# Designing a minibinder against a Burkholderiales thioredoxin

Our target is a thiol-disulfide isomerase-like thioredoxin from Burkholderiales.

Here is its sequence: MTPSPSRVDASRRRWLLGLAAAAWAGTAGAQSVKAWPAQRGLPDLNLPLLGGGQFALKSQRGVPLLLNFWASWCEPCRDEMPSLELLAQRHAADGLQVLAVNYQEAERTVRRFVGDTGLSLPVALDLDGAATKAWTSRVFPSTVLVGRDGRPRLLVMGEADWSGPAARQWMDDLLKQRT

And here is the minibinder we start from: SAEEERQRRAREYVRELAELASGLGNPSGDFRRYLEHQREEIREAKADGLAEVYEFFVAALRKWIAKL

Folding the sequences together gives this model.
């Protein structure tokens, strides 16, 4: 056996090897997908929109909806945004609405981010974090797919390629469901 | 109890993330804030999602390590 490095070095090597092994053996990407947990119930959503106005979930009956929960300091959130914008464009004719729900950031911060990145999605402000807590485990990014009947169907935790085959399947399943 | 075991696992996960983060040197402000958020959420996680939340955060850290 090779001599053990210091306790700190051995611990770090074990961590790094564990990370590499998990990535190599696991699925690609950093996401977890599951059906909406019944114990979360049917949360409501009523939030101010960036630029004025209000988003209310109850007024969205008949409209399939994707709620994306993010923060400007969340690099995986930023990394997935281009594919999420493509998804929104692809399904606009299907009536899909995609809402980017910002977690606990001041409006000025969010406006600057939108201006700097050119984010094209409508943005809602979850200033006290209550919506994010009700809809997610506060793992960022998190995305909830909501059917035309207003019922949450799927929770996607982590970064996704929203232009890829998994997302296409999720959207196919969502759009086929009736009220 | 099941709650005591969950809290023991959550403390262990937070310690492991802190050790990994300390090995990164001086991470950017955004990355540091993301790590701090992840550690808080593990502490607050319910038993029915703790392991999955932890595995998600490890995968996110691996991705960020690859960028350094």

Every structure and binding effect we discuss is computed rather than measured.

## Helix 2, facing target R138 and W73

For our first mutant, E41→D in the binder, predicted binding to the target is lower. E41 sits on helix 2, where it lies against target R138 and forms a salt bridge with it. Aspartate keeps the charge but is one carbon shorter, and the mutant has no reliably modelled position on the target. So a negative charge alone is not enough here, and the nonpolar part of the side chain may matter. We keep the starting design as the parent sequence, the one each mutant is built from and compared with.

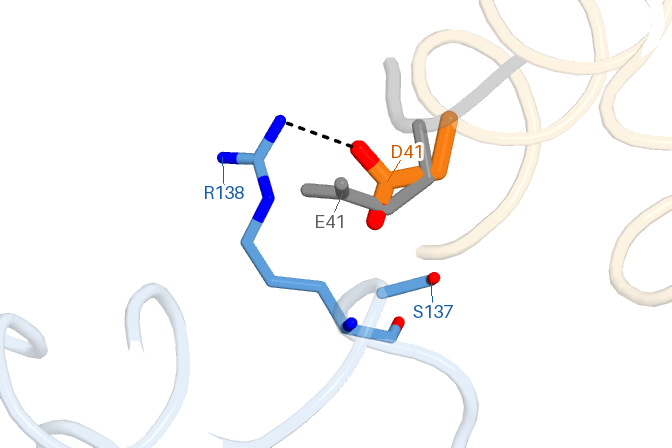
The binder's E41→D swap near target S137 and R138, with the old side chain in gray, the new one in orange and target residues in blue. The close-ups each come from a single predicted structure, whose polar contacts are dashed; the text goes by what most predictions agree on, which may be fewer bonds.

When R33→Y is introduced into the parent sequence, predicted binding declines. Binder R33, two turns back along the helix, rests on target W73. You might expect tyrosine to sit comfortably on a tryptophan too, but the modelled complex becomes too uncertain to tell us what the new ring does. R33 stays.

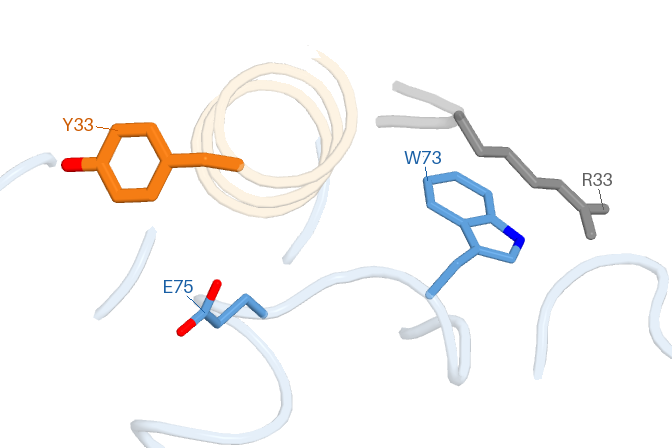
R33→Y beside target W73 and E75, with the mutant laid onto the parent's pose.

## Helix 1 and its partners

Now take L20→I: expected affinity for the target is reduced. Binder L20, on helix 1, leans against target W15. Isoleucine is just as greasy, yet no convincing bound arrangement emerges with it. Perhaps branching next to the backbone suits this helix less well. We hold on to the leucine.

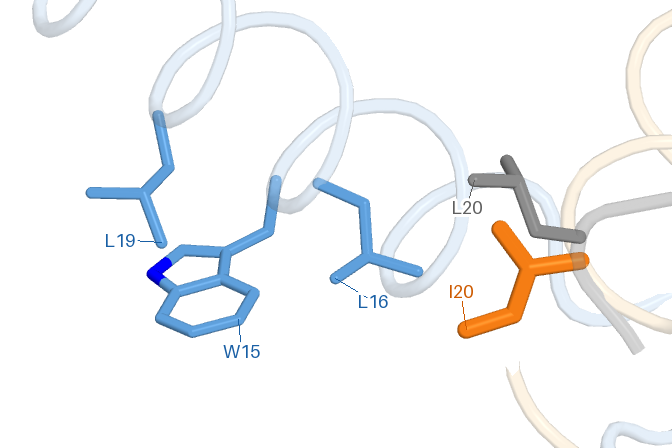
L20→I with target W15, L16 and L19.

For the L20→E + K63→H mutant, the computed strength of binding shrinks. One swap puts a charge where the binder meets target W15. The other, on helix 3, replaces a lysine that lies along target E159 and pairs with its charge; histidine is shorter and mostly neutral. Either could hurt, but they arrive together and leave the binder's placement unclear, so we cannot divide the blame. Neither is kept.

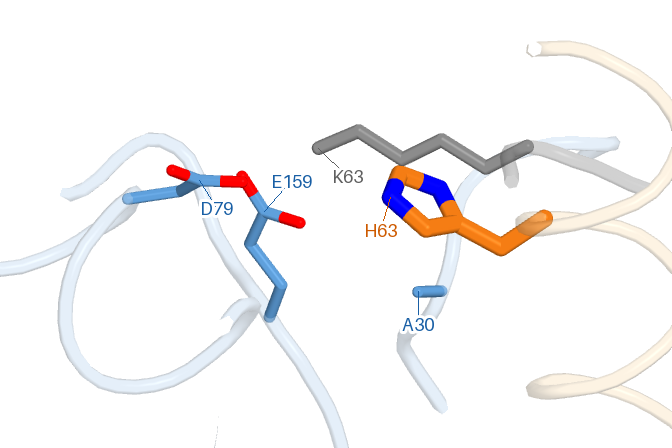
The K63→H swap with target A30, D79 and E159.

For L17→I + E19→Q, both on helix 1, predicted binding is steady. Binder position 17 has no lasting target contact with either side chain. Binder E19 makes a hydrogen bond to target S11, which glutamine does not maintain, and the binder shifts on the target. That suggests the bond contributes little. The parent sequence stays as it is.

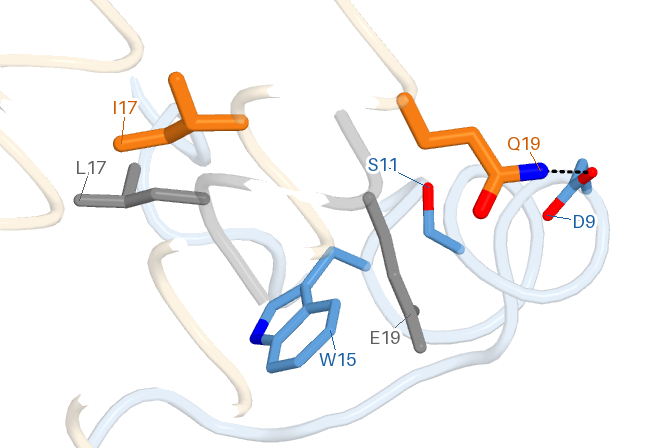
L17→I + E19→Q with target D9, S11 and W15.

## Helix 3 and the loop before it

When F57→K goes into the parent sequence, modelled binding declines. Binder F57, on helix 3, presses its ring against target V139. With lysine there, we get no trustworthy picture of the complex. A likely reason is that valine offers a hydrophobic surface and nothing to compensate a charge taken out of water. We keep F57.

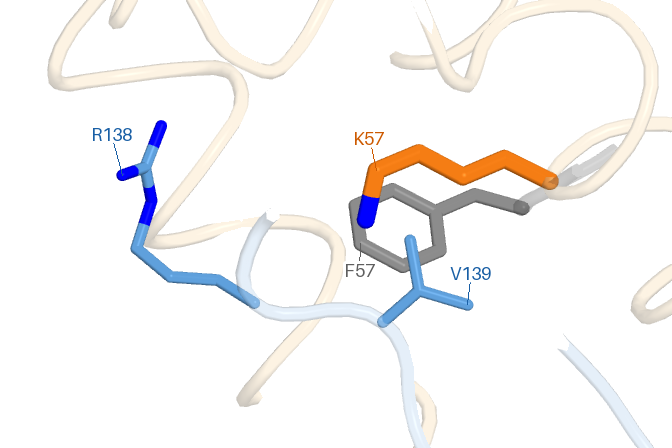
F57→K next to target R138 and V139.

After D48→Y, predicted affinity is essentially unchanged. Position 48 lies in the binder's loop between helices 2 and 3, and neither aspartate nor tyrosine touches the target consistently. The binder does move, and its E52 now lies against target K34, already its salt-bridge partner. That brings no clear benefit, so we leave this swap behind.

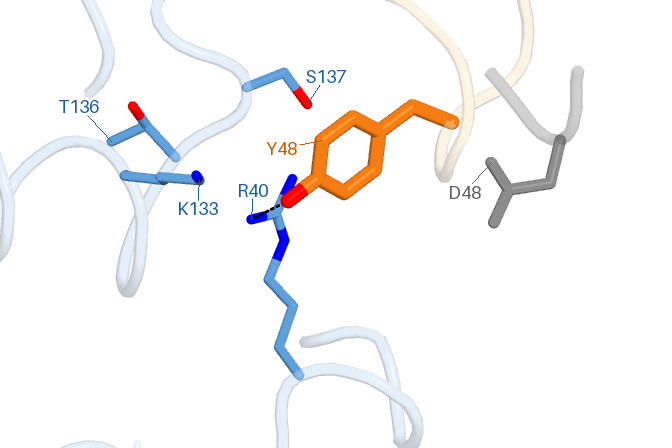
D48→Y with target R40, K133, T136 and S137, the parent binder laid onto the new pose.

## The surface around target W73 and P76

For the H37→L mutant, the expected strength of binding shrinks. Look at what H37 does from the binder's helix 2: it nestles among target W73, Y103 and F140, and it hydrogen-bonds to the backbone of target R138. Leucine could offer hydrophobic contact, but its side chain cannot make that bond, and the mutant finds no well-defined seat on the target. We can infer that the polar group matters, and we retain H37.

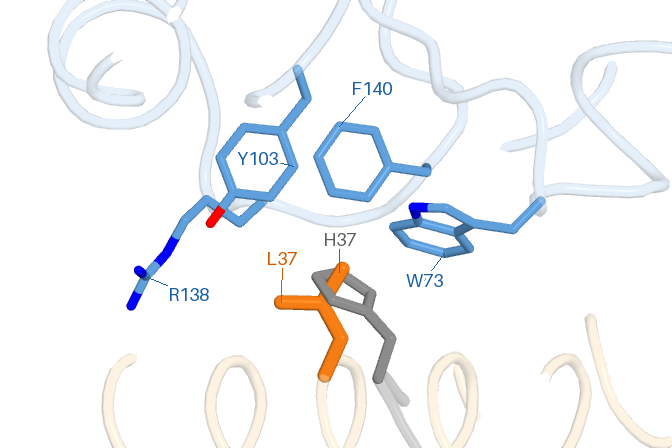
H37→L among target W73, Y103, R138 and F140.

For Y34→V, predicted binding is lower. Binder Y34, a turn away on helix 2, spreads across target W73, C74 and P76 and forms a hydrogen bond with the backbone of target F140. Valine has neither the reach nor the hydroxyl, and the way this mutant docks is uncertain. Both losses may count, though this swap cannot separate them. Tyrosine stays.

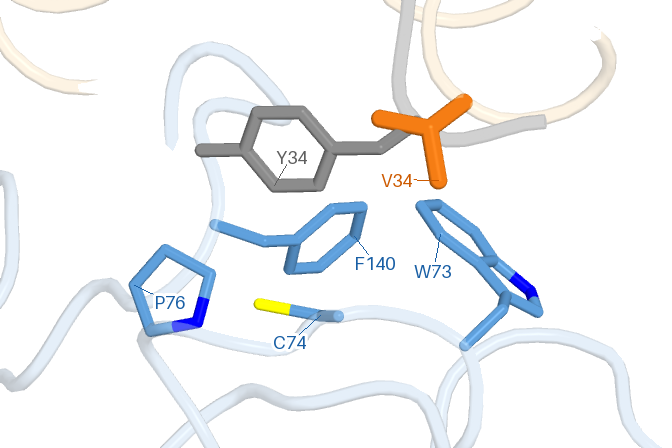
Y34→V with target W73, C74, P76 and F140, the mutant superimposed on the parent's pose.

When we introduce I65→K, computed binding declines. Binder I65, near the end of helix 3, only grazes target L19, yet the lysine mutant cannot be placed with confidence. The contacts don't explain this; possibly isoleucine helps hold the binder's own helices together. The swap is dropped.

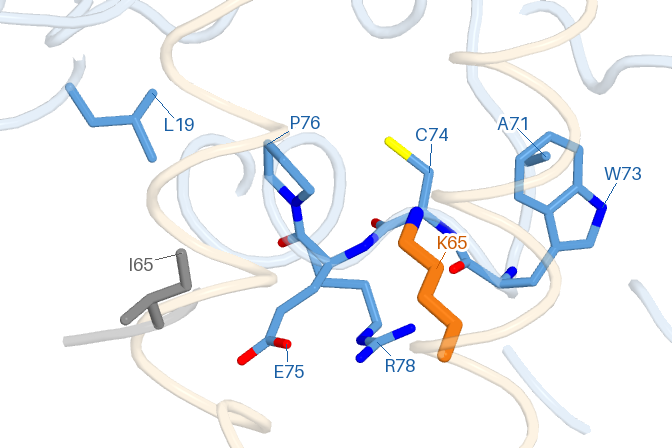
I65→K laid onto the parent's pose, with target residues including L19, W73, E75 and P76.

## The loop and helix 2, near target R40 and R138

After G49→E, predicted affinity is improved. Glycine, in the binder's loop, makes no stable contact with the target. Glutamate reaches out to form a salt bridge with target R40, and the binder settles into a shifted position. The new charge pair is a plausible source of the gain, although replacing glycine may also stiffen the loop. E49 joins the parent sequence.

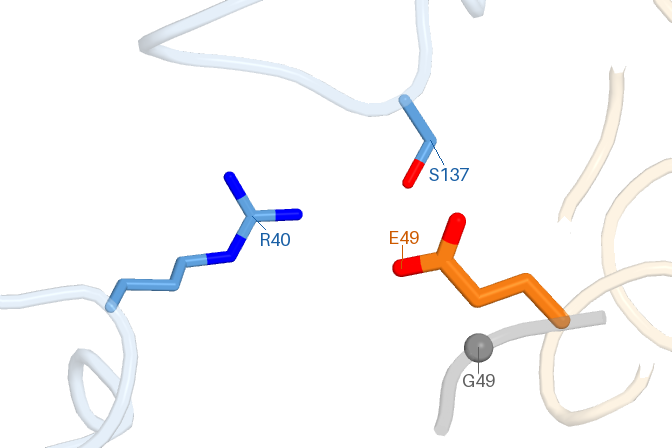
G49→E with target R40 and S137.

For the E44→W mutant of this new parent, the modelled strength of binding persists. Binder E44, on helix 2, has a salt bridge to target R138, whereas tryptophan finds no regular partner. Elsewhere, binder F56 loses touch with target A30, and binder K63 loses its salt bridge to target E159. These contacts seem dispensable here, perhaps because exposed charges are nearly as content in water. With nothing gained, we keep E44.

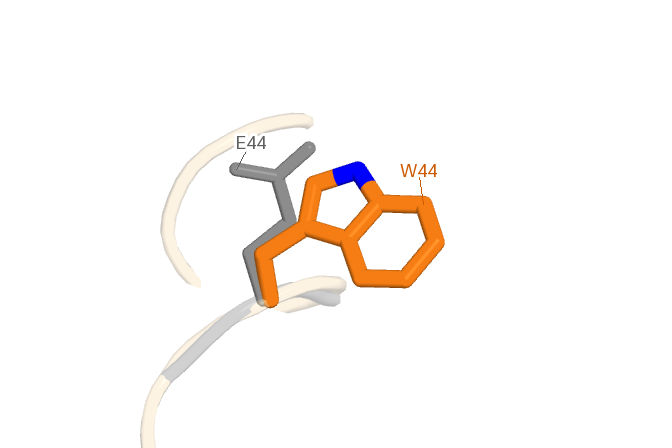
E44→W, with the parent binder laid onto the new pose and no target residue close enough to draw.

For H37→F, predicted binding is far lower. An aromatic ring might seem a natural neighbor for target W73, Y103 and F140, which the histidine touches, but no dependable complex comes out. Like leucine, phenylalanine cannot make the side-chain hydrogen bond to the backbone of target R138. That strengthens our inference that binder position 37 needs a polar group, and H37 remains.

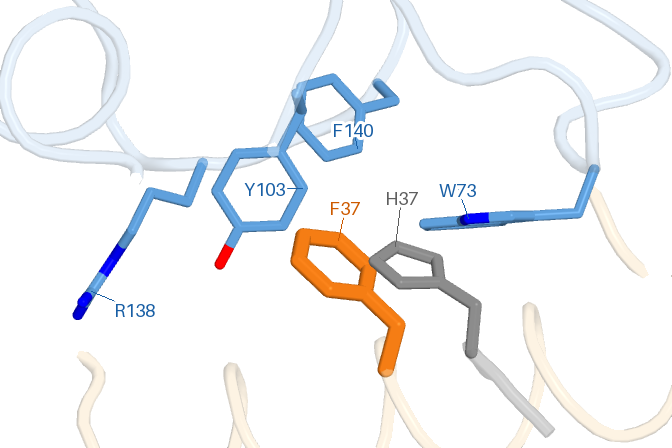
H37→F among target W73, Y103, R138 and F140.

When E41→V is introduced into the parent sequence, predicted binding improves greatly. Valine gives up the salt bridge to target R138 while still resting against that arginine. Remember that aspartate, in the starting design, keeps the charge and fares worse. Together, these mutants suggest that binder position 41 benefits from compact nonpolar contact, and that an acid here may cost more to take out of water than its salt bridge repays. We carry V41 forward.

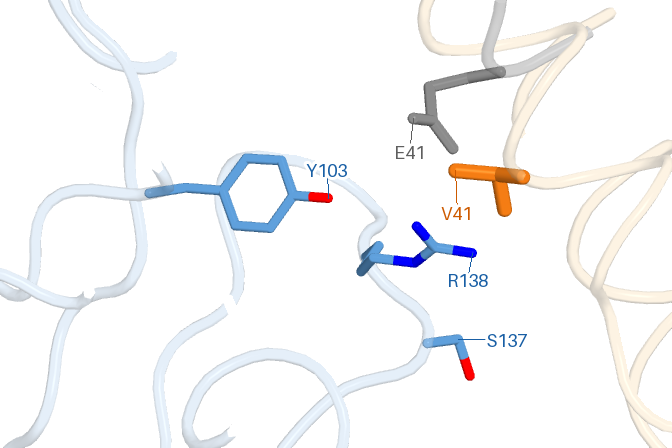
E41→V with target Y103, S137 and R138.

## Across the face of helices 2 and 3

After F31→M, expected affinity is improved. Neither side chain at this position on the binder's helix 2 has a sustained target contact, so the contacts give us no explanation. A flexible methionine might let the binder's helices settle differently, but that is conjecture. M31 enters the parent sequence.

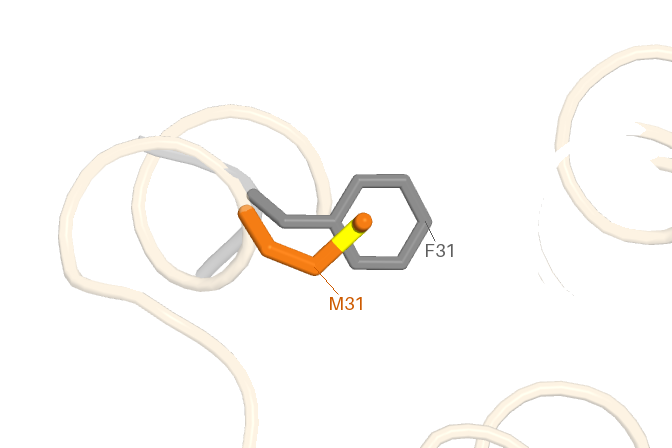
F31→M, with no target residue near enough to be shown.

For the F56→V + W64→E mutant, both swaps on helix 3, the predicted strength of binding grows. Binder F56 covers target A30, V139, M157 and G158; the smaller valine keeps M157 and meets target S32. Binder W64 only brushes target E75 and P76, while glutamate lies against E75, with its charge close to that acid and to target D79. We would ordinarily expect repulsion there.

Other contacts change too. Binder M31 now reaches target E75, binder E52 settles against target S32 and K34, and binder H37 loses contact with target Y103. The gain may reflect this wider adjustment, and we cannot credit either swap alone. Both go forward.

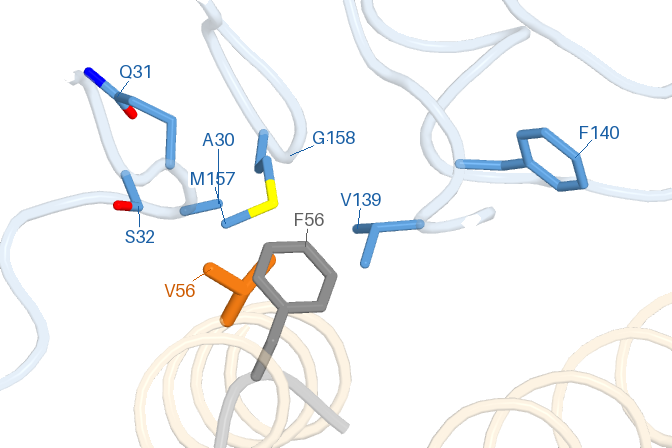
The F56→V swap with target residues including A30, S32, V139, M157 and G158.

For H37→N, computed binding is steady. On helix 2, asparagine does what histidine does in this parent: it touches target W73 and F140 and hydrogen-bonds to the backbone of target R138. Set beside leucine and phenylalanine, it suggests that the bond matters more than the ring, although those swaps are made in earlier parents. We stay with H37.

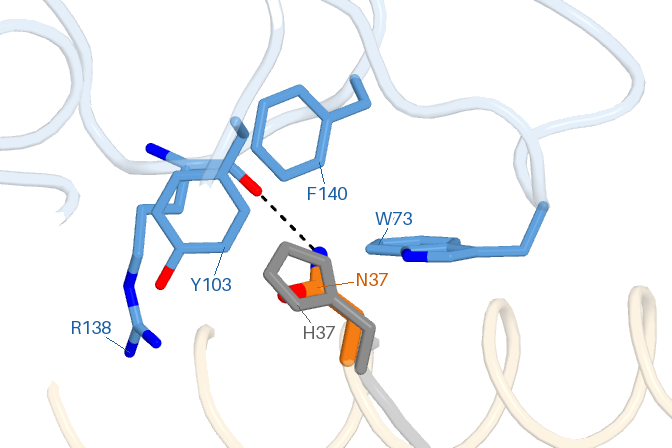
H37→N among target W73, Y103, R138 and F140.

When R33→Y is introduced into the current parent sequence, predicted binding holds steady. Tyrosine rests on target W73 as arginine does, and binder D48 gains a hydrogen bond to target Q39. Recall that the same swap sets the starting design back. Its effect evidently depends on the rest of the binder, perhaps because a better-anchored interface tolerates more. R33 is retained.

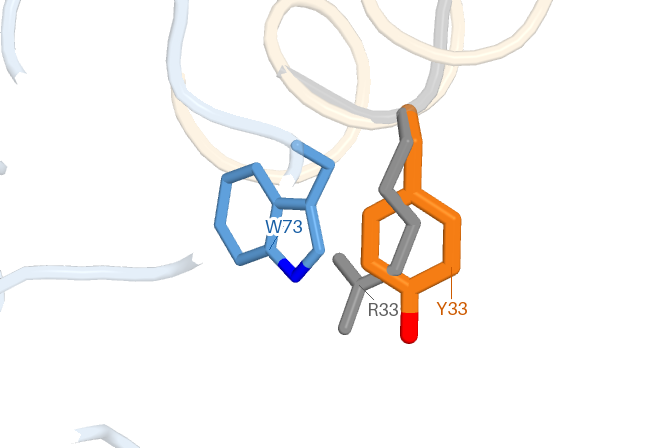
R33→Y beside target W73.

## What this target wants from a binder

The best design in the series carries F31→M + E41→V + G49→E + F56→V + W64→E. Its interface is modelled with confidence, and it is predicted to bind far better than the starting design.

Here is its sequence: SAEEERQRRAREYVRELAELASGLGNPSGDMRRYLEHQREVIREAKADELAEVYEVFVAALRKEIAKL

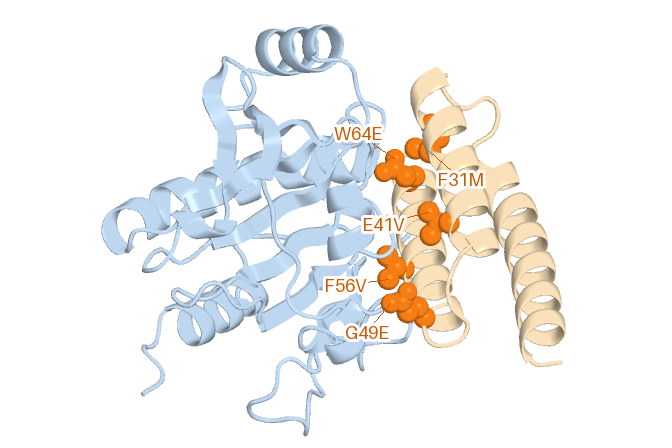
The whole final complex, with the target in pale blue, the binder in pale orange and the side chains that differ from the start as orange spheres.

So what should you take away? On the binder's helix 2, the predictions favor tyrosine at 34, covering target W73, C74 and P76, and histidine or asparagine at 37, hydrogen-bonding to the backbone of target R138. At binder position 41 they favor a small hydrophobic valine against that same arginine, and at 31, methionine over phenylalanine. Binder D30 and R33 also rest on target W73, and D30, which we never vary, pairs with target R78.

In the binder's loop, the predictions favor glutamate at 49, which in the best design pairs with target R40 and hydrogen-bonds to target S137. On helix 3, they favor keeping binder F57 on target V139, alongside binder V53. V56 and E64 are supported only as a pair, so they give us no general case for placing like charges together. Binder E44, E52, K63 and K67 add salt bridges, though the one from E44 appears optional.

Finally, the predictions advise against purely hydrophobic side chains at binder position 37, shrinking 34 to valine, an acid at 41, and lysine at 57 or 65. They also favor leaving binder L20 alone in the starting design, even though helix 1 has no steady target contact in the best one. Above all, they favor a binder that covers the target's W73 and V139 surfaces while offering a hydrogen bond to the backbone of target R138.